Substitutions in an antibody Fv against a Myb-like DNA-binding domain-containing protein

A tryptophan on a helix, flanked by hydrophobic and charged side chains, marked the site on this Myb-like DNA-binding domain-containing protein from Melghirimyces algeriensis. All structures and binding outcomes were estimated by computation, and none was measured.

Target: MLSRPWRMEEDELLVKWVDRFRKMGMSRSETFEYIAEQLNRSAKACNERWNILRRSTHHYSGKKNDSSQKSRWKYMEEKLEANSQEIRQLIQENRRMREEMRFFEKMLLEEYQLLIRLLEQKQPKGRIHRL

Starting Fv: VH: QVQLQQSDAELVKPGASVKISCKASGYDFTLIDIHWVKQKPEQGLEWIGYIFPFLGKTKYNEKFKGKATLTADKSSSTAYMQLNSLTSEDSAVYFCKMFFLDYWGQGTTLTVSS VL: DIVMTQSQKFMSTSLGNRVSVTCKASQNVRSRLAWFQQKPGQSPKTLIYSSSSRFSGVPDRFTGSGSGTDFTLTINNVQSEDLAEYFCQQYTVYPYTFGGGTKLEIK

Predicted structure:
Amino acid sequence: MLSRPWRMEEDELLVKWVDRFRKMGMSRSETFEYIAEQLNRSAKACNERWNILRRSTHHYSGKKNDSSQKSRWKYMEEKLEANSQEIRQLIQENRRMREEMRFFEKMLLEEYQLLIRLLEQKQPKGRIHRL
Amino acid sequence: QVQLQQSDAELVKPGASVKISCKASGYDFTLIDIHWVKQKPEQGLEWIGYIFPFLGKTKYNEKFKGKATLTADKSSSTAYMQLNSLTSEDSAVYFCKMFFLDYWGQGTTLTVSS
Amino acid sequence: DIVMTQSQKFMSTSLGNRVSVTCKASQNVRSRLAWFQQKPGQSPKTLIYSSSSRFSGVPDRFTGSGSGTDFTLTINNVQSEDLAEYFCQQYTVYPYTFGGGTKLEIK
Repeated sequence: MLSRPWRMEEDELLVKWVDRFRKMGMSRSETFEYIAEQLNRSAKACNERWNILRRSTHHYSGKKNDSSQKSRWKYMEEKLEANSQEIRQLIQENRRMREEMRFFEKMLLEEYQLLIRLLEQKQPKGRIHRL
Repeated sequence: QVQLQQSDAELVKPGASVKISCKASGYDFTLIDIHWVKQKPEQGLEWIGYIFPFLGKTKYNEKFKGKATLTADKSSSTAYMQLNSLTSEDSAVYFCKMFFLDYWGQGTTLTVSS
Repeated sequence: DIVMTQSQKFMSTSLGNRVSVTCKASQNVRSRLAWFQQKPGQSPKTLIYSSSSRFSGVPDRFTGSGSGTDFTLTINNVQSEDLAEYFCQQYTVYPYTFGGGTKLEIK
């Protein structure tokens, strides 16, 4: 069963913490166990996510790439860009749905203000203040 | 440079509460966890717990549950530790620190006198 | 709780000597063991983490070794500024626990 989706902020933290802890000399297993504890995820999930992010970018360090590794990383960058485009499209769709929700919210506020006016007709003094 | 600046020493009566602050500068406050450590005079160190401001997550040493409450204010980059129902056993120097980094606060001396 | 024992509370040595501070865990803590230095009137400073990895800016004369339950901090070519108390800490299992400390004196 898949865990919850990774947020951009979690990806950023994962990359930065892995880099920091590796420079400090922590083992790979210790690093992912610690990050997993802090993010409320499994160490396996953190390791898998980091491998995805590493393949898609050139953020890992401490390894000297030969030409075959550079070609592999370039290929993974292209794949990540395609996925990023899909994510951006979903974000745009989400924003559109949020704009539709704002319109609905405005309609509800107008109905609420009408209700307040009706209540004021029944209570000429001590009226309810509108928003 | 990274700095952890703690609030000034406190002298308080038994039964009171105190809130010790730890302000972080020179590093992204949301990318660290803040650990709290108790040191009694000429004694060893005791780990109290941590707060991870990114998620608002806390973890406590069971010994300090109910005694200590850890909070954080991201906008001021400040972590707080509140100690309740103070007794003479709570008289100590309290440190905040970043995990795995040599960035300990200067310590806050708490004196609980009857 | 994992008990961390530093059996030597006091050690005395001379400049230039080699000294070893020991730390024993009541259970296997693998290599998740740190060493701290605390000079009189100061906050602790991290020396070693992951049993043997030196923290940034720590001189090469400080070395850590061990795994499992038996750990050693070795200070080679002891300098006058090494006058301090040394603590071990495990961070394998909550709650994290510290050794009782070893005070190093320089003759």

The binder's heavy and light chains carry the prefixes H: and L:, and unprefixed residues belong to the target. Numbering is sequential along each chain rather than by an antibody scheme. Each step modified, and was compared with, the best design so far, called the template.

The complex bearing L:Y49->F was predicted to be tighter than the starting one, and this variant became the template. The framework tyrosine had packed against M24 and hydrogen-bonded to its backbone. Phenylalanine gave up that bond but reached both M24 and M26, while L:F55 also met M24. A wholly nonpolar ring probably suited these methionines better.

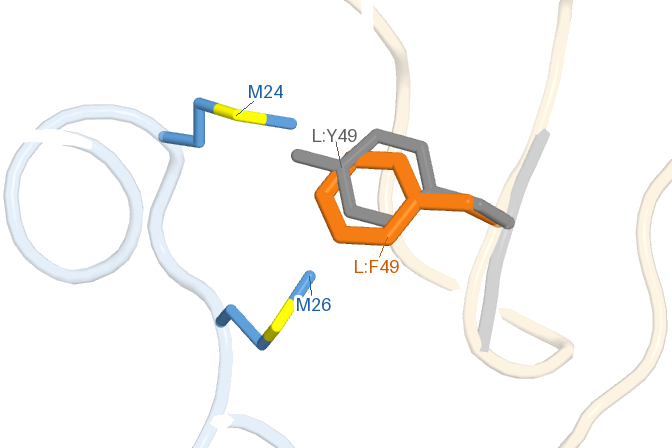
L:Y49->F beside M24 and M26, with the old binder overlaid on the new pose, the old side chain gray, the new one orange and target residues blue. These views use one predicted model apiece and draw its polar contacts as dashes; only those that persist from model to model count as bonds in the text.

H:Y50->S + L:S50->N was evaluated next and was predicted to bind more weakly than the template. Serine lost the tyrosine's packing against Q38. The asparagine kept a hydrogen bond to E30 and added packing, but L:Y91 lost its own bond to E30. Either substitution could have been responsible.

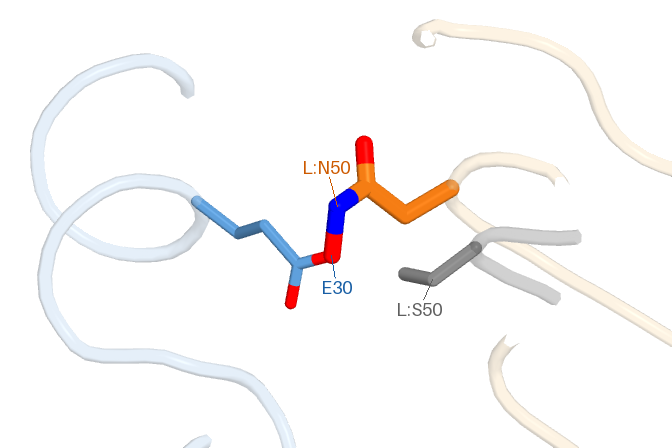
L:S50->N beside E30.

H:L101->D left predicted binding about as it was, and was not retained. In CDR-H3, leucine's packing on R20 gave way to a salt bridge, and H:F99 gained a backbone hydrogen bond to R20. The new polar contacts may only have offset the lost packing.

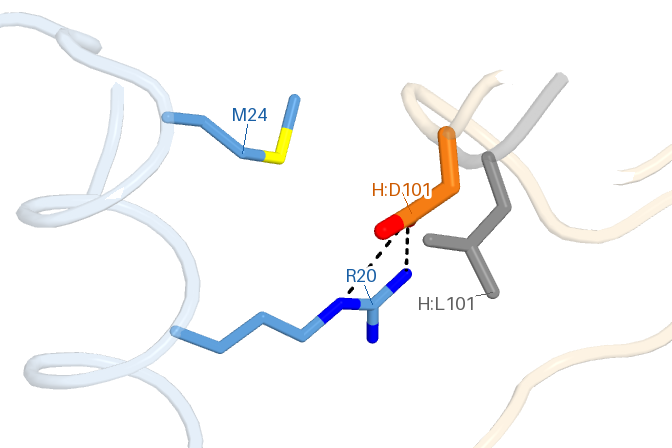
H:L101->D with R20 and M24.

H:Y27->E + L:R30->D + L:S50->N pointed to a loss of predicted affinity. Glutamate replaced the tyrosine's hydrogen bond and packing at R20 with a salt bridge. L:D30, however, forfeited the arginine's salt bridge to E33, plausibly because like charges repel. L:N50 bonded to E30, L:Y91 again ceased to, and the pose shifted.

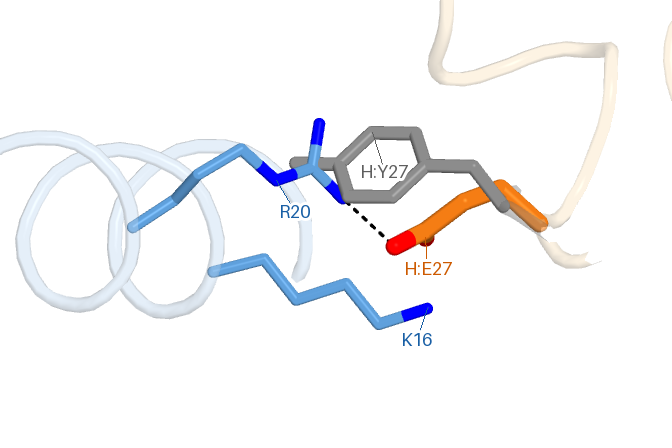
H:Y27->E near K16 and R20, with the old binder overlaid on the new pose.

With H:I32->Y + H:D33->P + L:F49->Y, the modelled complex was looser than with the template. H:I32 had only grazed R20, and H:D33 had hydrogen-bonded to Y34; both replacements packed on W17 in a shifted pose. L:Y49 regained its bond to the M24 backbone but lost M26, undoing a favorable substitution, which probably contributed.

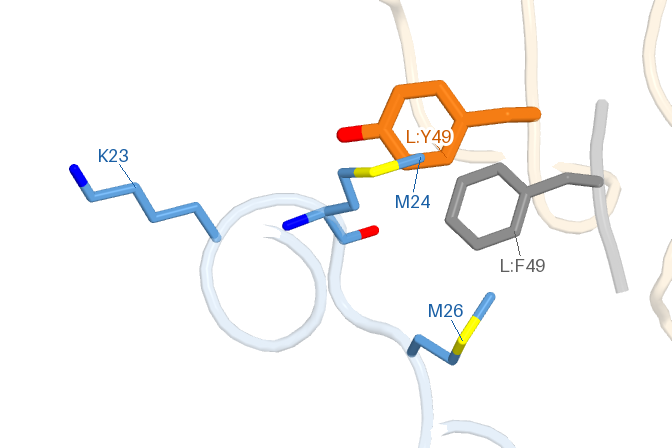
L:F49->Y near K23, M24 and M26.

The variant carrying H:Y50->Q + H:F54->L + L:S50->H was predicted to bind far more weakly. It could not be placed reliably on the target, so its contacts were unknown. In the template, H:Y50 packed on Q38, H:F54 on E9, E10 and L39, and L:S50 bonded to E30; all these contacts were put at risk together.

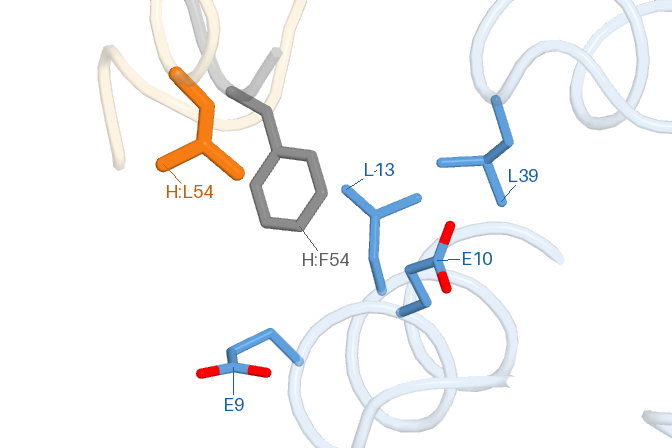
H:F54->L overlaid on the template's pose, near E9, E10, L13 and L39.

L:S50->D alone weakened predicted binding sharply and left no dependable model of the complex. Serine had hydrogen-bonded to E30. Aspartate would set a negative charge beside that carboxylate, making repulsion a reasonable explanation.

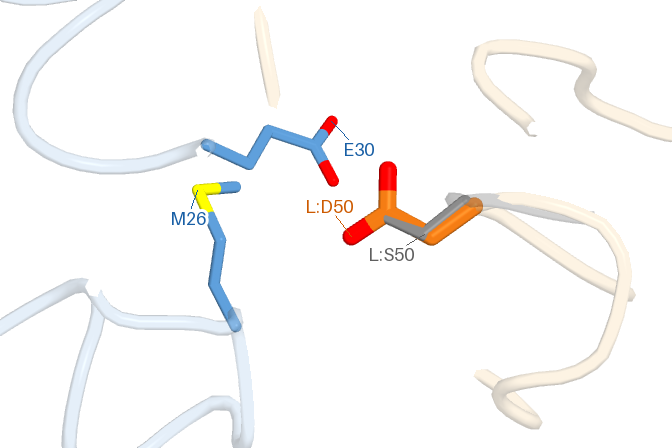
L:S50->D overlaid on the template's pose, near M26 and E30.

H:G26->Y + L:S50->R also signalled a large loss of predicted affinity, with no reliable pose. H:G26 had made no lasting target contact. Arginine might have paired with E30, but may have been too bulky for the space serine filled. Replacing the glycine could equally have disturbed CDR-H1.

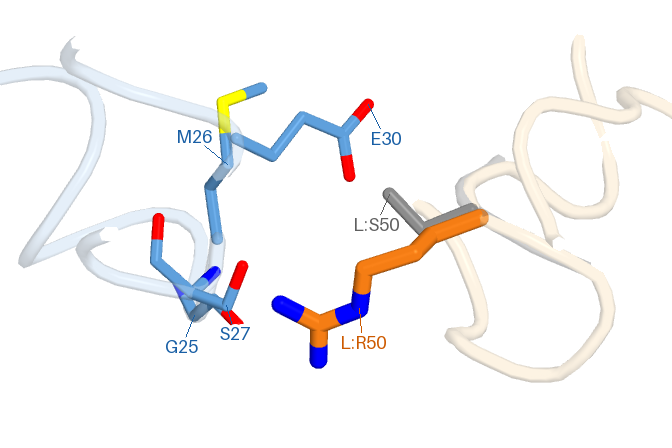
L:S50->R overlaid on the template's pose, near G25, M26, S27 and E30.

The complex bearing H:L31->Y + H:L55->N + L:Y94->H was computed to be tighter, and this variant became the template. H:Y31 kept leucine's packing on L13 and K16 and its backbone bond to W17, while adding a hydrogen bond to E12. H:N55 exchanged packing on L39 for a bond to the Q38 backbone. L:H94, like tyrosine, packed on and bonded to E37. The added hydrogen bonds may have helped, but no substitution was tested alone.

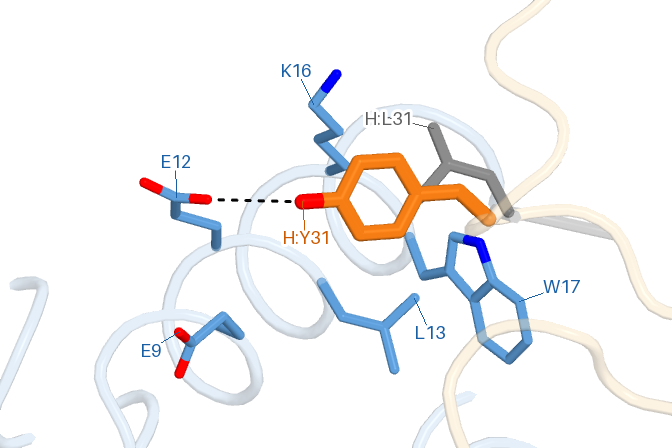
H:L31->Y among E9, E12, L13, K16 and W17.

Evaluation of H:F99->E + L:F49->Y + L:H94->Y predicted much weaker binding, and no convincing pose emerged. The light-chain substitutions restored residues at the methionines and E37 that earlier complexes had accommodated. Suspicion therefore fell mainly on H:E99, which put a charge where phenylalanine had packed against Y34, although its effect was not isolated.

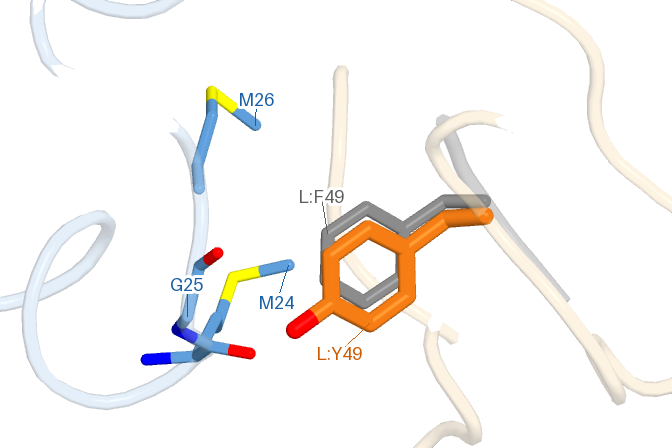
L:F49->Y overlaid on the template's pose, near M24, G25 and M26.

H:I32->L + H:L101->E + L:F55->L strengthened predicted binding and was carried forward. Neither residue at H:32 held a target contact, and L:L55 only brushed M24, where phenylalanine had packed. H:E101 kept leucine's packing on R20 while adding a salt bridge to it and packing on M24. H:D33 also gained a bridge to R20 and packing on W17 and Y34. Glutamate's extra methylene may have let it combine charge pairing with packing, as aspartate had not, though the accompanying substitutions could have contributed.

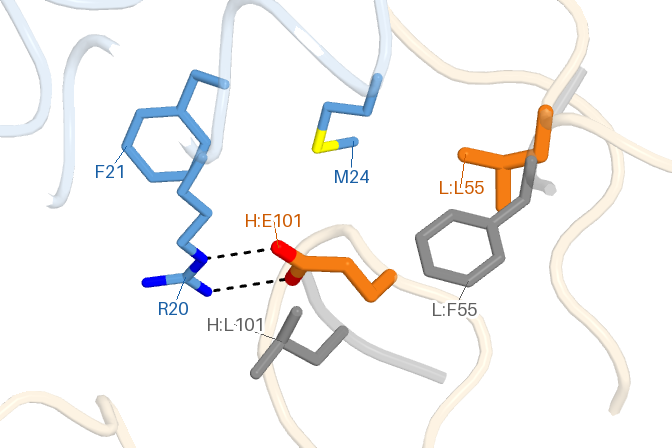
H:L101->E + L:F55->L with R20, F21 and M24.

H:D33->P + H:F100->P suggested little change in predicted affinity and was not adopted. H:P33 packed on Q38, giving up aspartate's contacts with W17, R20 and Y34. H:P100 covered F21, M24, M26 and Y34, as phenylalanine had. In the shifted pose, H:Y31 and H:L32 packed on W17 and the H:F99 backbone bonded to Y34. The bonds from H:Y31 to E12 and H:H35 to Y34 disappeared, as did H:K57's packing on Q38. Gains and losses apparently balanced.

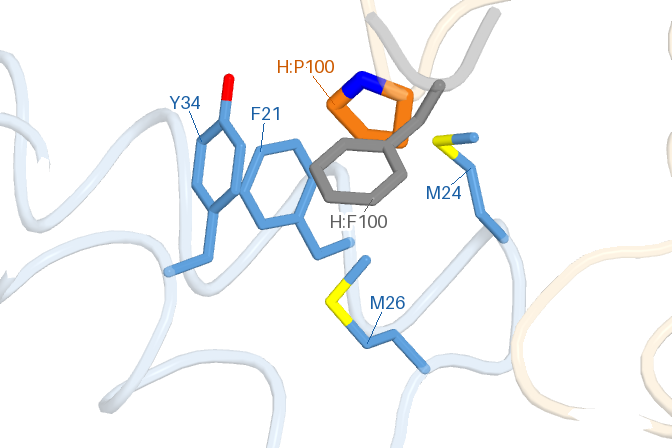
H:F100->P with F21, M24, M26 and Y34, the old binder overlaid on the new pose.

With H:Y27->R + H:F54->I + H:K57->N, the complex was expected to be looser. H:R27 lost tyrosine's marginal contact with K16 and W17. Isoleucine kept E9 and L13 but no longer reached E10 or L39, and asparagine lost lysine's hold on the E37 backbone, Q38 and N40. The pose shifted and L:Y96 bonded to E37, which apparently did not compensate for the shorter CDR-H2 side chains.

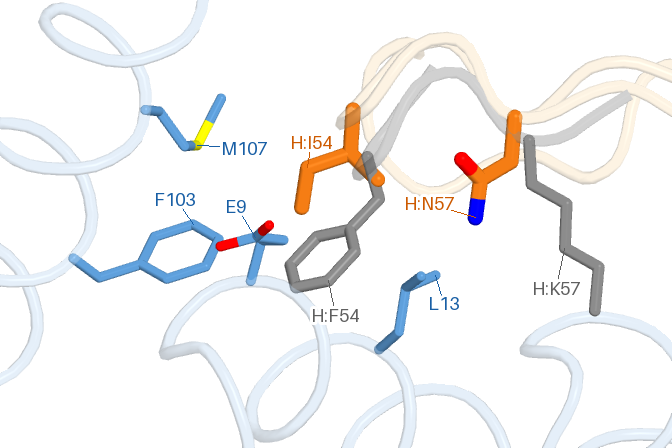
H:F54->I + H:K57->N with E9, L13, F103 and M107, the old binder overlaid on the new pose.

The variant with H:D33->P + H:G56->D + H:F100->P + L:Y91->R was predicted to bind more strongly and became the template. H:P33 traded aspartate's polar contacts for packing on W17 and Q38, and H:P100 gained W17 while losing M24. H:L32 reached W17 and F21, and H:Y31 reached R20. H:F52 left W17, and the bonds from H:Y31 to E12 and H:H35 to Y34 were lost. Since the proline pair alone had been neutral, the gain seemed to need one or both other substitutions. Their contacts did not explain it: H:D56, like glycine, made no steady contact, and L:R91 only grazed Y34 after losing tyrosine's bond and packing at E30.

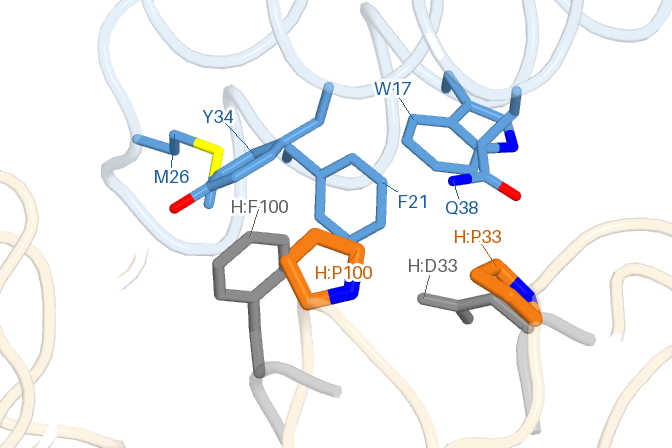
H:F100->P + H:D33->P with W17, F21, M26, Y34 and Q38, the old binder overlaid on the new pose.

H:L32->M + H:Y50->G weakened predicted binding. Methionine covered W17, R20 and F21 as leucine had, although H:Y31 lost its packing on R20. Glycine abandoned tyrosine's hydrogen bonds and packing at E37 and Q38. That was the likelier cause, consistent with the earlier loss when serine occupied this position.

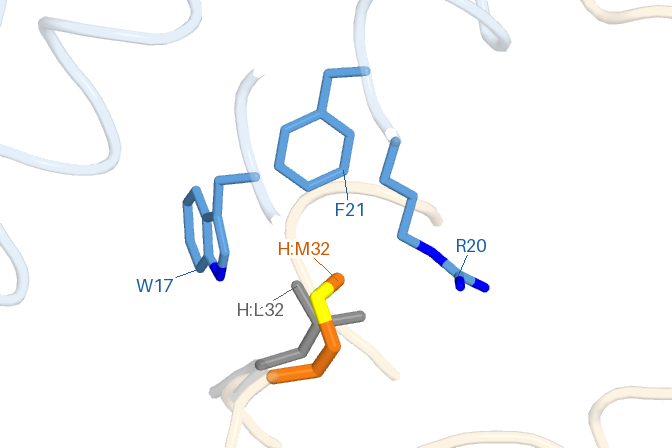
H:L32->M with W17, R20 and F21.

H:Y31->E + L:S53->N indicated a gain in predicted affinity and was retained. Glutamate gave up tyrosine's contacts with R20 and its packing on W17, but kept L13 and the backbone bond to W17, and it packed on and formed a salt bridge with K16. L:N53 bonded to the backbone of G25, which serine had only skimmed. Either new polar contact could have helped.

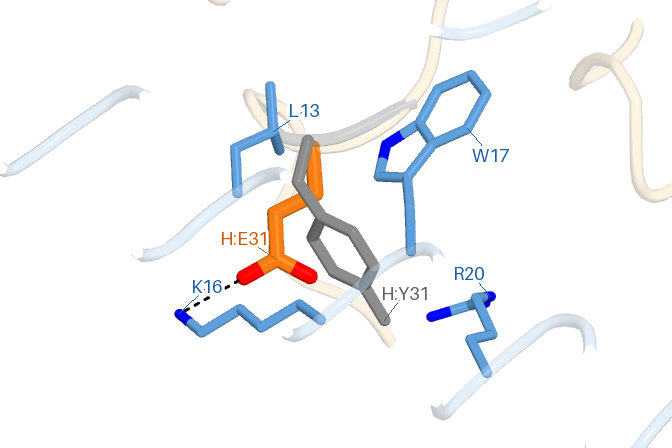
H:Y31->E with L13, K16, W17 and R20.

This variant was the best overall, with a confidently modelled interface and far stronger predicted binding than the starting Fv.

Final Fv: VH: QVQLQQSDAELVKPGASVKISCKASGYDFTELPIHWVKQKPEQGLEWIGYIFPFNDKTKYNEKFKGKATLTADKSSSTAYMQLNSLTSEDSAVYFCKMFPEDYWGQGTTLTVSS VL: DIVMTQSQKFMSTSLGNRVSVTCKASQNVRSRLAWFQQKPGQSPKTLIFSSSNRLSGVPDRFTGSGSGTDFTLTINNVQSEDLAEYFCQQRTVHPYTFGGGTKLEIK

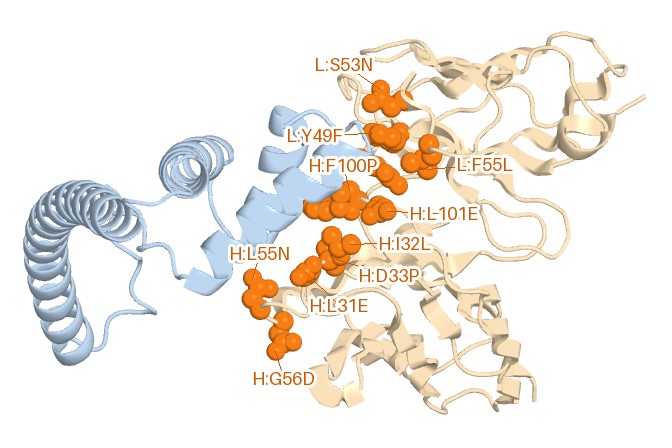
The final complex, with the target pale blue, the binder pale orange and side chains that differ from the start shown as orange spheres.

The predictions favored nonpolar cover for W17, F21, M24, M26 and Y34, supplied by H:L32, H:P33, H:F99, H:P100, L:F49 and L:L55. Of these, only the preference for phenylalanine over tyrosine at L:49 was shown by a single substitution. Around this center they favored complementary charges with enough reach to pack as well: glutamates at H:31 and H:101 for K16 and R20, and arginines at L:30 and L:32 for E30 and E33. The favored designs kept aromatic rings at H:50, H:52 and H:54 over L13 and the stretch from E37 to L39, with a long lysine at H:57 reaching N40. Asparagines at H:55 and L:53 bonded to the target's backbone, and L:H94 and L:Y96 to E37.

The clearest substitution to avoid was aspartate at L:50, beside E30, where every variant that replaced the small, neutral serine fared worse in the models. The predictions also disfavored combinations that shortened H:Y50, H:F54 or H:K57, reversed the charge at L:30, or introduced a charge at H:99.